Q: The target is an HTH deoR-type domain-containing protein from Enterobacterales: MGLQAEKLAERLCQCVILLCQDHTLTTAVLCARFGISERTAQRDLSRLARITEQNRPGHYRLSPLLRQTFR

The starting antibody Fv, numbered sequentially along each chain, is: VH: EVQLVESGGGLVQPGGSLRLSCAASGYSLDDHAQHWVRQAPGKGLEWVGMINVRYDGLRFNPNFKDRFTISADTSKNTAYLQMNSLRAEDTAVYYCATESNGIFALSYWGQGTLVTVSS VL: DIQMTQSPSSLSASVGDRVTITCKSSQSLYSSVLGKNLLAWYQQKPGKAPKLLIYWASTLQSGVPSRFSGSGSGTDFTLTISSLQPEDFATYYCQQSYNGLWTFGQGTKVEIK

In silico complex, binder last:
């Protein structure tokens, strides 16, 4: 496992925690939180597509079923 | 006790290079983002860039994009600013500063190191 | 790419005066994740490093006197010193951190009359 993959895992774990705390994520939030580029932030959010929905363009929150489970 | 000590400043000719160091103590660089901020004589604060080791974060003020790089050596708890192709307008005091606990503000600052770019 | 504009650039005031400094951003600094505006205020005295006063627009940093307060939201922010003290003569900077590209306002110098 490369060093880059390890850092990606750290970011994705934090994103999942934030989503489970009922926060909405955007590329701006990820850039601010992690110091990553907009392109990297978009790739991170795309990797979370299976557990998220966009309630507005570019605004990612935990999917409705999962939100009910963690509320 | 959190402390940040910058070093490596000095006089350098235009076109030259210089590496600044920021030795941190009282916390681990793995836990907090490190920033560089500069201030030209008589001028305001200008953000240079940052590194976040835990998250592989690295960002720069676009004005410095291709001339400056930032790195860290976590075994020495030290961050670095590599400055290349230096110009007279890069003359400034260079501060390192730490963003603690994701507050999105610079809570601890070093005392700065002066870089003078002059022939 | 967020521009920060402070006003005034300088001011003269007497000890005991109420002082206000404004900071305007070219776009909203509100973070929906934190429920906070990502705006900070710093004080800098000559020959010294800046000192954090306020973060999240209105949260006072530990050890900062309560005469300092921050207010505002979105694009318009204010730093207030309720009763100016001799040690408050300094330059004040606002700073945004909304999108990972940090910028400072140009500064406001507060001088004694």
């Amino acid at each position: 496992m490369g060093l880059q993959a390890e850092k990606l895992a750290e970011r994705l774990c934090q994103c999942v925690i934030l989503l489970c705390q009922d926060h909405t994520l955007t590329t701006a939030v990820l850039c601010a939180r992690f110091g990553i580029s907009e392109r990297t932030a978009q790739r991170d959010l795309s990797r979370l597509a299976r557990i998220t929905e966009q309630n507005r363009p570019g605004h990612y929150r935990l999917s409705p079923l999962l939100r009910q489970t963690f509320r | 006790e959190v402390q940040l000590v910058e070093s490596g400043g000095g006089l350098v000719q235009p076109g030259g290079s210089l590496r600044l160091s920021c030795a941190a103590s009282g916390y681990s660089l793995d836990d907090h983002a490190q920033h560089w901020v500069r201030q030209a004589p008589g001028k305001g604060l200008e953000w240079v860039g940052m590194i976040n080791v835990r998250y592989d974060g690295l960002r720069f003020n676009p004005n410095f994009k291709d001339r400056f790089t930032i790195s860290a050596d976590t075994s020495k708890n030290t961050a670095y600013l590599q400055m290349n192709s230096l110009r007279a307008e890069d003359t400034a005091v260079y501060y390192c500063a730490t963003e603690s606990n994701g507050i999105f503000a610079l809570s601890y600052w070093g005392q700065g190191t002066l870089v003078t770019v002059s022939s | 790419d967020i521009q920060m504009t402070q006003s005034p650039s300088s001011l003269s005031a007497s000890v005991g005066d109420r002082v206000t400094i404004t900071c305007k951003s070219s776009q909203s600094l509100y973070s929906s994740v934190l429920g906070k505006n990502l705006l900070a205020w710093y004080q800098q005295k000559p020959g010294k490093a800046p000192k954090l006063l306020i973060y999240w627009a209105s949260t006072l940093q530990s050890g900062v006197p309560s005469r300092f307060s921050g207010s505002g939201s979105g694009t318009d922010f204010t730093l207030t010193i309720s009763s100016l003290q001799p040690e408050d003569f300094a330059t004040y900077y606002c700073q945004q951190s909304y999108n990972g590209l940090w910028t400072f306002g140009q500064g406001t110098k507060v001088e004694i009359k």

A: All structures and binding outcomes here are computed, not measured.

Q: Heavy-chain F104, in CDR-H3, rests against the target's A32 and R33. What happens to affinity with F to Y at position 104?

A: Predicted affinity rises, and this mutant becomes the parent. Tyrosine keeps both contacts. Its hydroxyl may suit the polar surroundings of R33, though no new hydrogen bond appears.

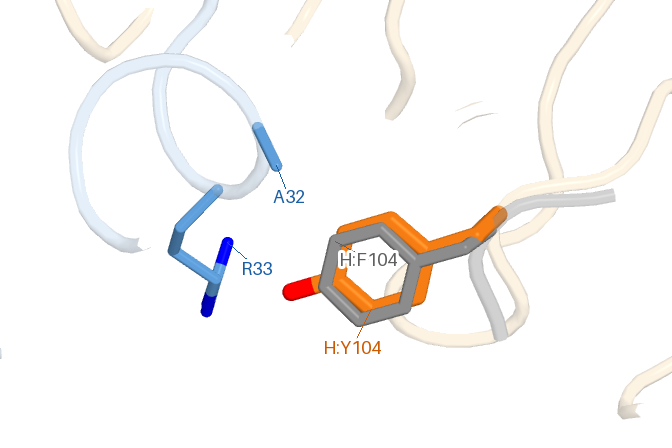
Heavy-chain F to Y at position 104 beside target A32 and R33, with the old side chain gray, the new one orange and target residues blue. Only one of the repeated predictions is pictured each time, with dashes for its possible hydrogen bonds; the text goes by what most predictions agree on, which may be fewer bonds.

Q: Heavy-chain Y55, in CDR-H2, packs against target E10, R11, Q14 and F34, with a backbone hydrogen bond to R11. Light-chain G100, in CDR-L3, grazes target C31 and A32. Would you keep a mutant with Y to A at position 55 and G to S at position 100?

A: Drop it; predicted binding suffers badly, and no reliable bound arrangement emerges. Losing the ring probably empties an important contact site, but the serine could also contribute.

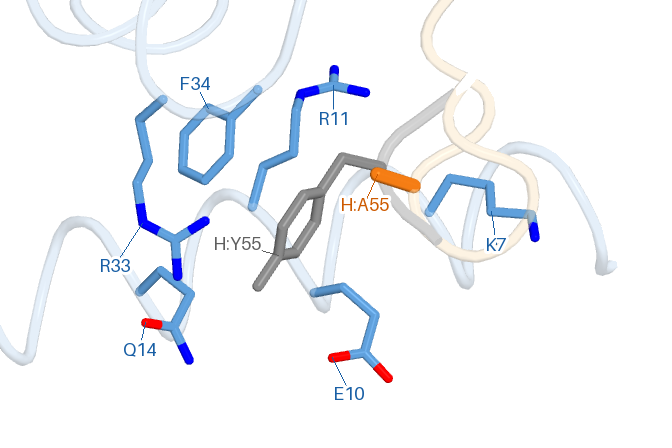
Heavy-chain Y to A at position 55, overlaid on the parent's pose, near target E10, R11, Q14 and F34.

Q: Light-chain Y98 lightly touches target A28 and A32. Is Y to F at position 98 harmful or helpful?

A: Neither, the predictions suggest, so the parent stays. Phenylalanine makes the same faint contacts, and the hydroxyl seems dispensable.

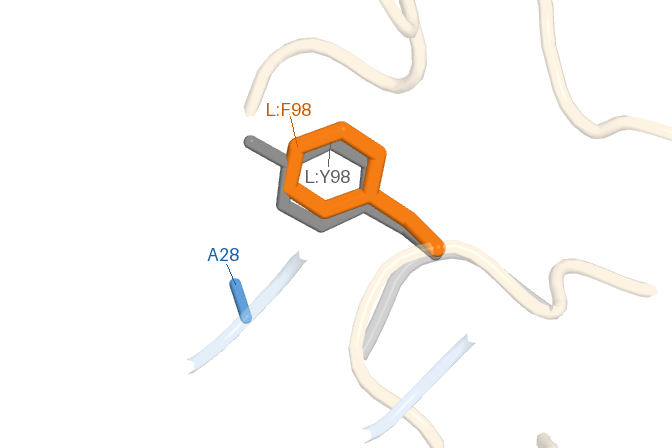
Light-chain Y to F at position 98, near target A28.

Q: Heavy-chain S100 and N101 have no lasting contact with the target. Judge S to G at position 100 with N to G at position 101: does binding drop?

A: No, predicted binding holds about steady, and the parent is retained. The glycines make no stable contact either, so these CDR-H3 side chains probably contribute little.

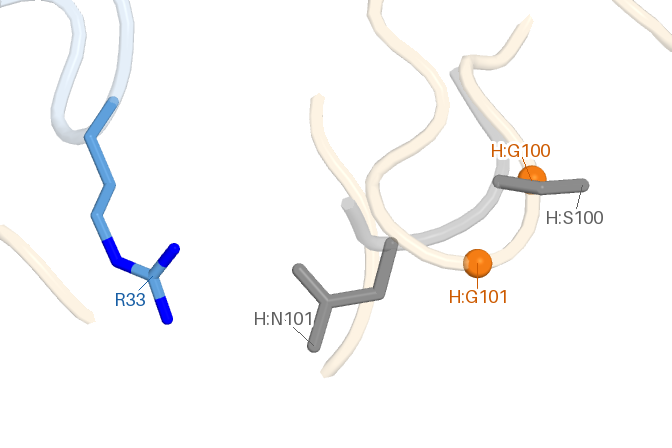
Heavy-chain S to G at position 100 and N to G at position 101, with target R33.

Q: Light-chain S32 brushes target H23, while light-chain N99 brushes A28, C31 and A32. Would you expect S to I at position 32 with N to D at position 99 to loosen the hold?

A: Yes, the modelled hold loosens greatly. Isoleucine makes no steady contact, and aspartate only grazes C31. A charge may be unwelcome beside this largely nonpolar patch, though the pair leaves the blame uncertain.

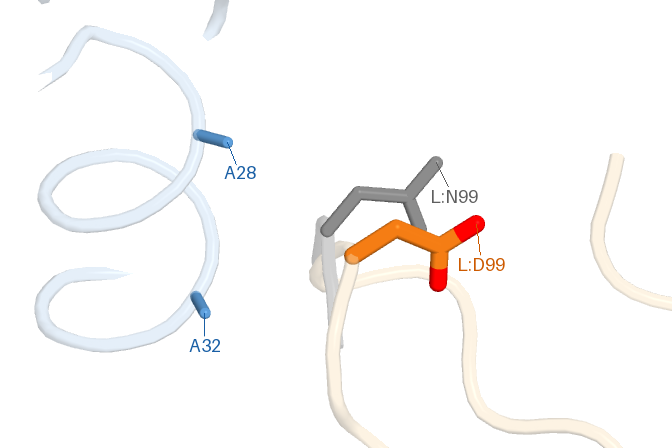
Light-chain N to D at position 99, near target A28 and A32.

Q: Heavy-chain G57 just reaches target F34, G35 and I36, and light-chain G100 skims C31 and A32. What happens with G to R at position 57 and G to I at position 100?

A: Predicted affinity falls steeply, with no trustworthy placement on the target. Both substitutions add bulk where glycine lay near the surface, so either could cause crowding.

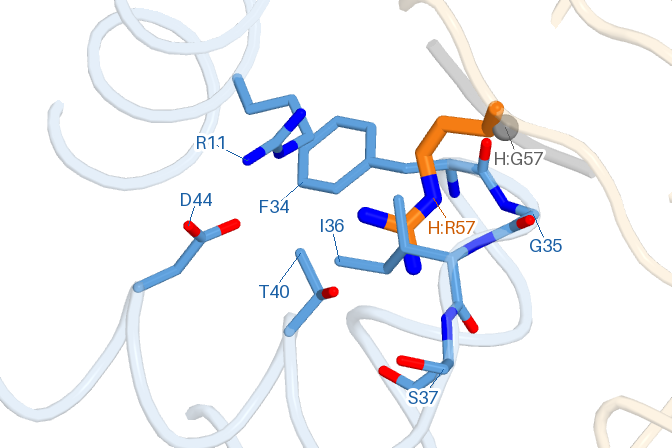
Heavy-chain G to R at position 57, overlaid on the parent's pose, near target F34, G35 and I36.

Q: Heavy-chain D56 lies against target K7, next to heavy-chain G57 and its light contacts. Would you keep D to T at position 56 with G to P at position 57?

A: Drop it; computed binding is far weaker and the pose uncertain. Threonine removes a negative charge beside the lysine, and proline restricts the backbone. Either might unsettle CDR-H2.

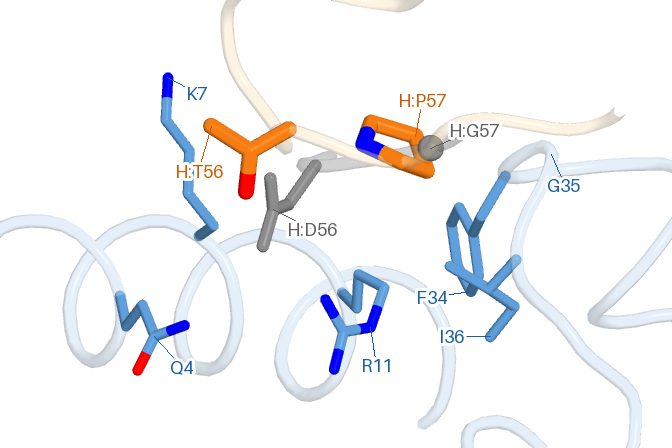
Heavy-chain D to T at position 56 and G to P at position 57, overlaid on the parent's pose, near target K7, F34, G35 and I36.

Q: Heavy-chain Y55 spans target E10, R11, Q14 and F34. Is Y to S at position 55, alone, harmful or helpful?

A: Very harmful, by prediction, and no convincing complex forms. Serine offers a hydroxyl but cannot fill the ring's space, which suggests that the packing matters.

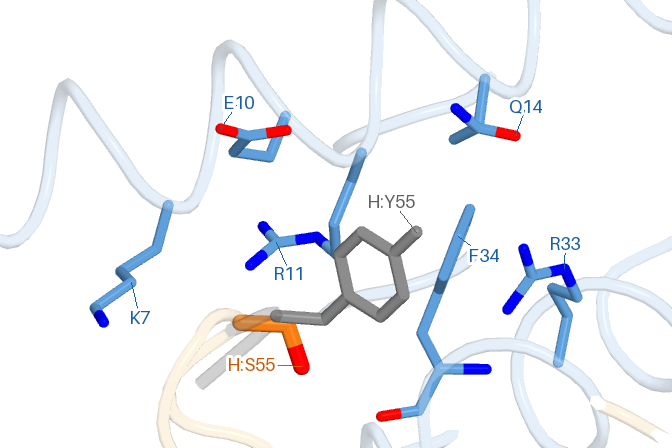
Heavy-chain Y to S at position 55, overlaid on the parent's pose, near target E10, R11, Q14 and F34.

Q: Judge Y to H at that same heavy-chain position 55, plus Y to I at light-chain position 98, which grazes target A28 and A32. Does binding drop?

A: Yes, predicted binding drops sharply, leaving no dependable pose. Histidine's smaller, more polar ring may cover the site poorly, although the isoleucine's effect cannot be separated.

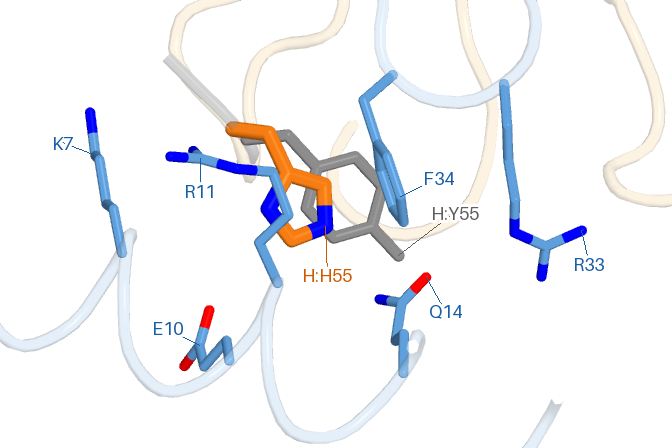
Heavy-chain Y to H at position 55, near target E10, R11, Q14 and F34.

Q: Heavy-chain Y55 and G57 both meet target F34. Would you expect Y to T at position 55 with G to Y at position 57 to loosen the hold?

A: Yes, it is predicted to loosen greatly, and the model cannot place the antibody with confidence. A ring at 57 apparently cannot make up for the one lost at 55, and may itself crowd the target.

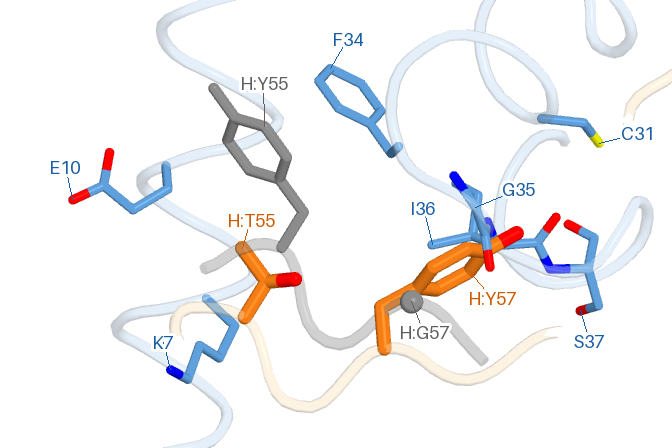
Heavy-chain Y to T at position 55 and G to Y at position 57, overlaid on the parent's pose, near target E10, F34, G35 and I36.

Q: Light-chain S97 makes glancing contact with target A32. What happens to affinity with S to W at position 97?

A: Computed affinity falls a long way. Tryptophan still only grazes A32, while heavy-chain Y104 loses its packing there. The large ring probably disturbs its neighbour.

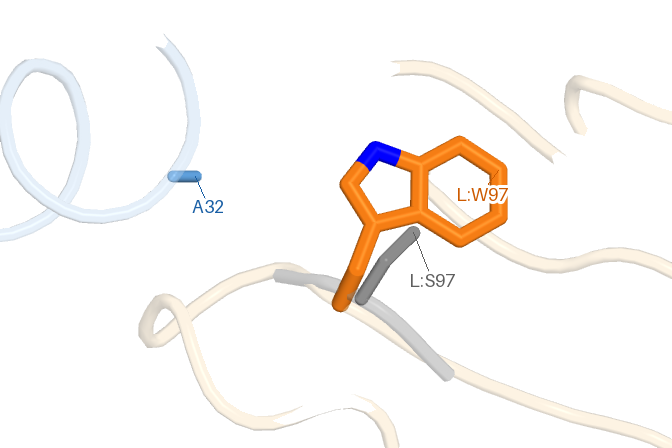
Light-chain S to W at position 97, near target A32.

Q: Heavy-chain M50 sits against target G35, and heavy-chain G102 has no steady contact. Would you keep M to I at position 50 with G to L at position 102?

A: Keep it; predicted binding improves, making this the new parent. Isoleucine stays against G35, and leucine just reaches R33, perhaps along its hydrocarbon stem. Heavy-chain R59 gains packing against C31 but gives up G35 and I36, including a hydrogen bond to the I36 backbone. Neither substitution can take sole credit.

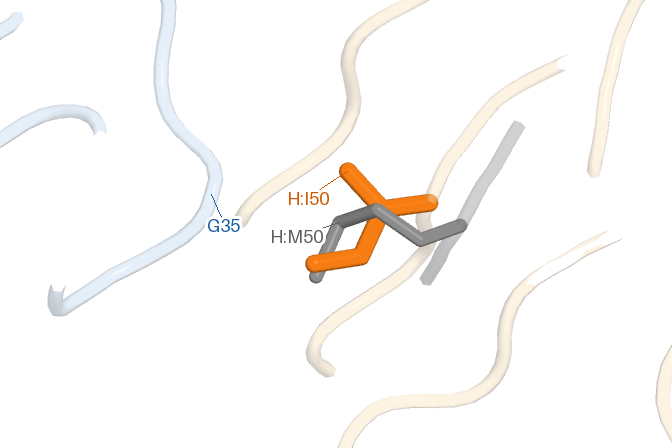
Heavy-chain M to I at position 50, beside target G35.

Q: Light-chain S32 skims target H23. Is S to I at position 32, by itself, harmful or helpful?

A: Harmful, in the prediction. Isoleucine still grazes H23, and light-chain V33 gains a backbone hydrogen bond to it, so the contacts don't explain the loss. The earlier pairing with aspartate at 99 cost more, hinting that the aspartate also hurt, though the parent differed.

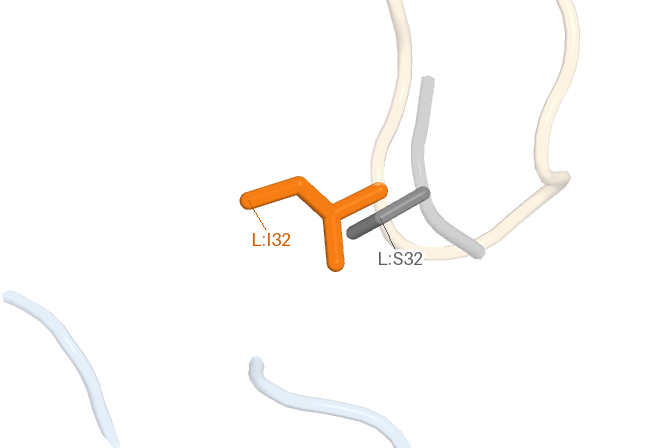
Light-chain S to I at position 32, with no target residue close enough to show.

Q: Return to heavy-chain Y55, against target E10, R11, Q14 and F34. Judge Y to M at position 55: does binding drop?

A: Yes, modelled binding drops severely. Methionine keeps E10, R11, F34 and the backbone hydrogen bond, but misses Q14. A flexible hydrophobic chain seems a poor replacement for tyrosine's broad ring and reach.

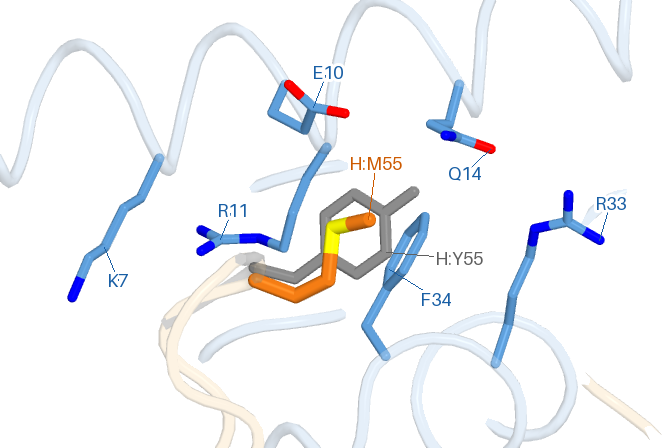
Heavy-chain Y to M at position 55, near target E10, R11, Q14 and F34.

Q: Besides Y55, heavy-chain Y104 also packs against the target, at A32 and R33. Would you expect Y to R at position 55 with Y to Q at position 104 to loosen the hold?

A: Yes, the computed hold is far looser, with no credible pose. Two packing rings go at once, and arginine may also be repelled by target K7 and R11.

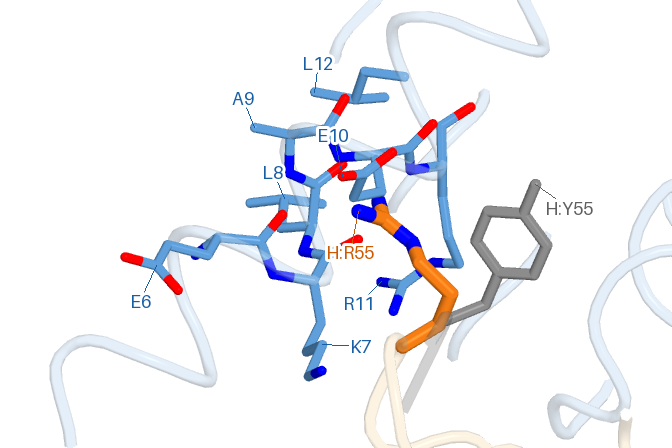
Heavy-chain Y to R at position 55, overlaid on the parent's pose, near target K7, E10 and R11.

Q: Heavy-chain S100 makes no stable contact. What happens to affinity with S to K at position 100?

A: Predicted affinity holds roughly steady, and the parent stands. Lysine finds no target partner, consistent with the tolerance of glycine here.

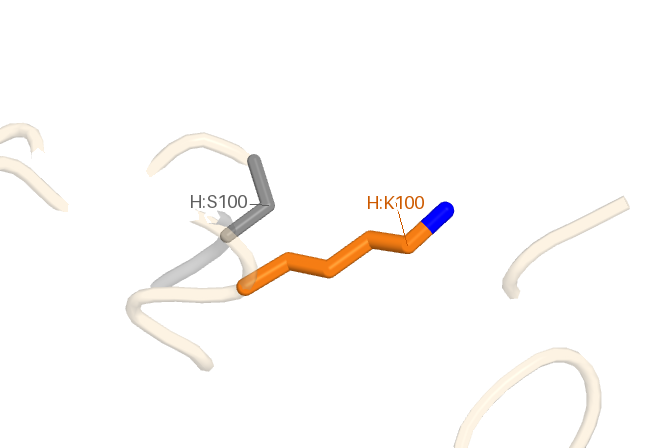
Heavy-chain S to K at position 100, with no target residue close enough to show.

Q: Neither heavy-chain L106 nor light-chain L34 steadily touches the target. Would you keep L to V at position 106 with L to E at position 34?

A: Keep it; binding is predicted to improve. The CDR-L1 glutamate forms a salt bridge with target R33, and light-chain V33 gains packing against L18. Valine at 106 makes no steady contact, so the charge pair is the likelier cause, though it is not tested alone.

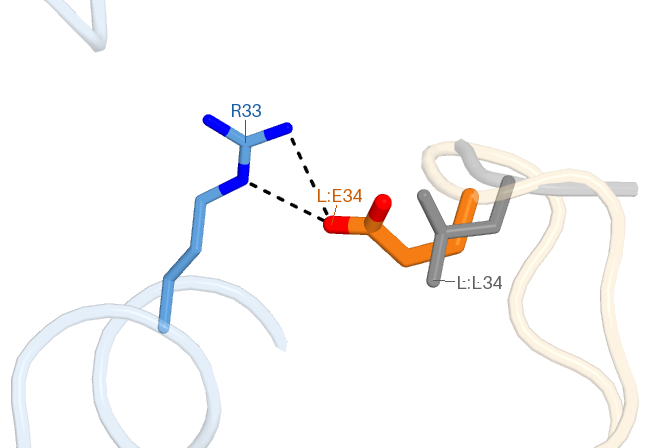
Light-chain L to E at position 34, beside target R33.

Q: Which design is best overall?

A: That last mutant, predicted to bind far better than the start, with a confidently modelled interface. It carries heavy-chain I50, L102, Y104 and V106, plus light-chain E34: VH: EVQLVESGGGLVQPGGSLRLSCAASGYSLDDHAQHWVRQAPGKGLEWVGIINVRYDGLRFNPNFKDRFTISADTSKNTAYLQMNSLRAEDTAVYYCATESNLIYAVSYWGQGTLVTVSS VL: DIQMTQSPSSLSASVGDRVTITCKSSQSLYSSVEGKNLLAWYQQKPGKAPKLLIYWASTLQSGVPSRFSGSGSGTDFTLTISSLQPEDFATYYCQQSYNGLWTFGQGTKVEIK

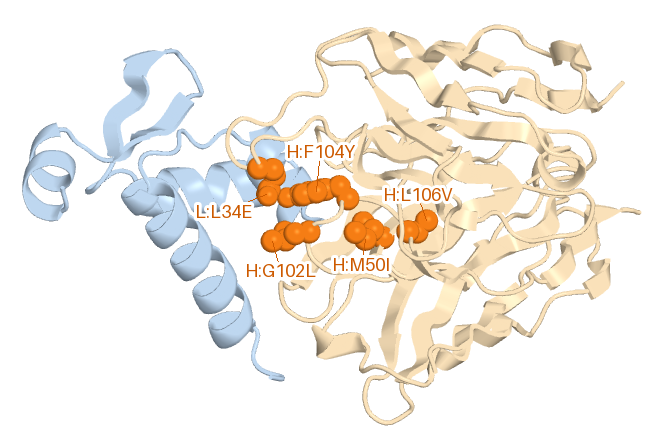
The final complex, with the target pale blue, the binder pale orange and side chains that differ from the start as orange spheres.

Q: What does this target want from a binder?

A: The predictions favor tyrosine at heavy-chain 55, covering target E10, R11, Q14 and F34. Around it, heavy-chain V53 and D56 meet K7, I50 and the L58 backbone meet G35, and R59 meets C31. At target R33, they favor packing from heavy-chain Y104 and L102 with a negative charge from light-chain E34. Hydrophobic light-chain V33 covers L18, H23 and V29.

They disfavor replacing heavy-chain Y55, or putting tryptophan at light-chain 97 or isoleucine at light-chain 32. The glycines at heavy-chain 57 and light-chain 100, and light-chain N99, look safest left alone, though that evidence comes only from paired substitutions. Heavy-chain 100 and 101 appear tolerant, and light-chain 98 accepts either tyrosine or phenylalanine.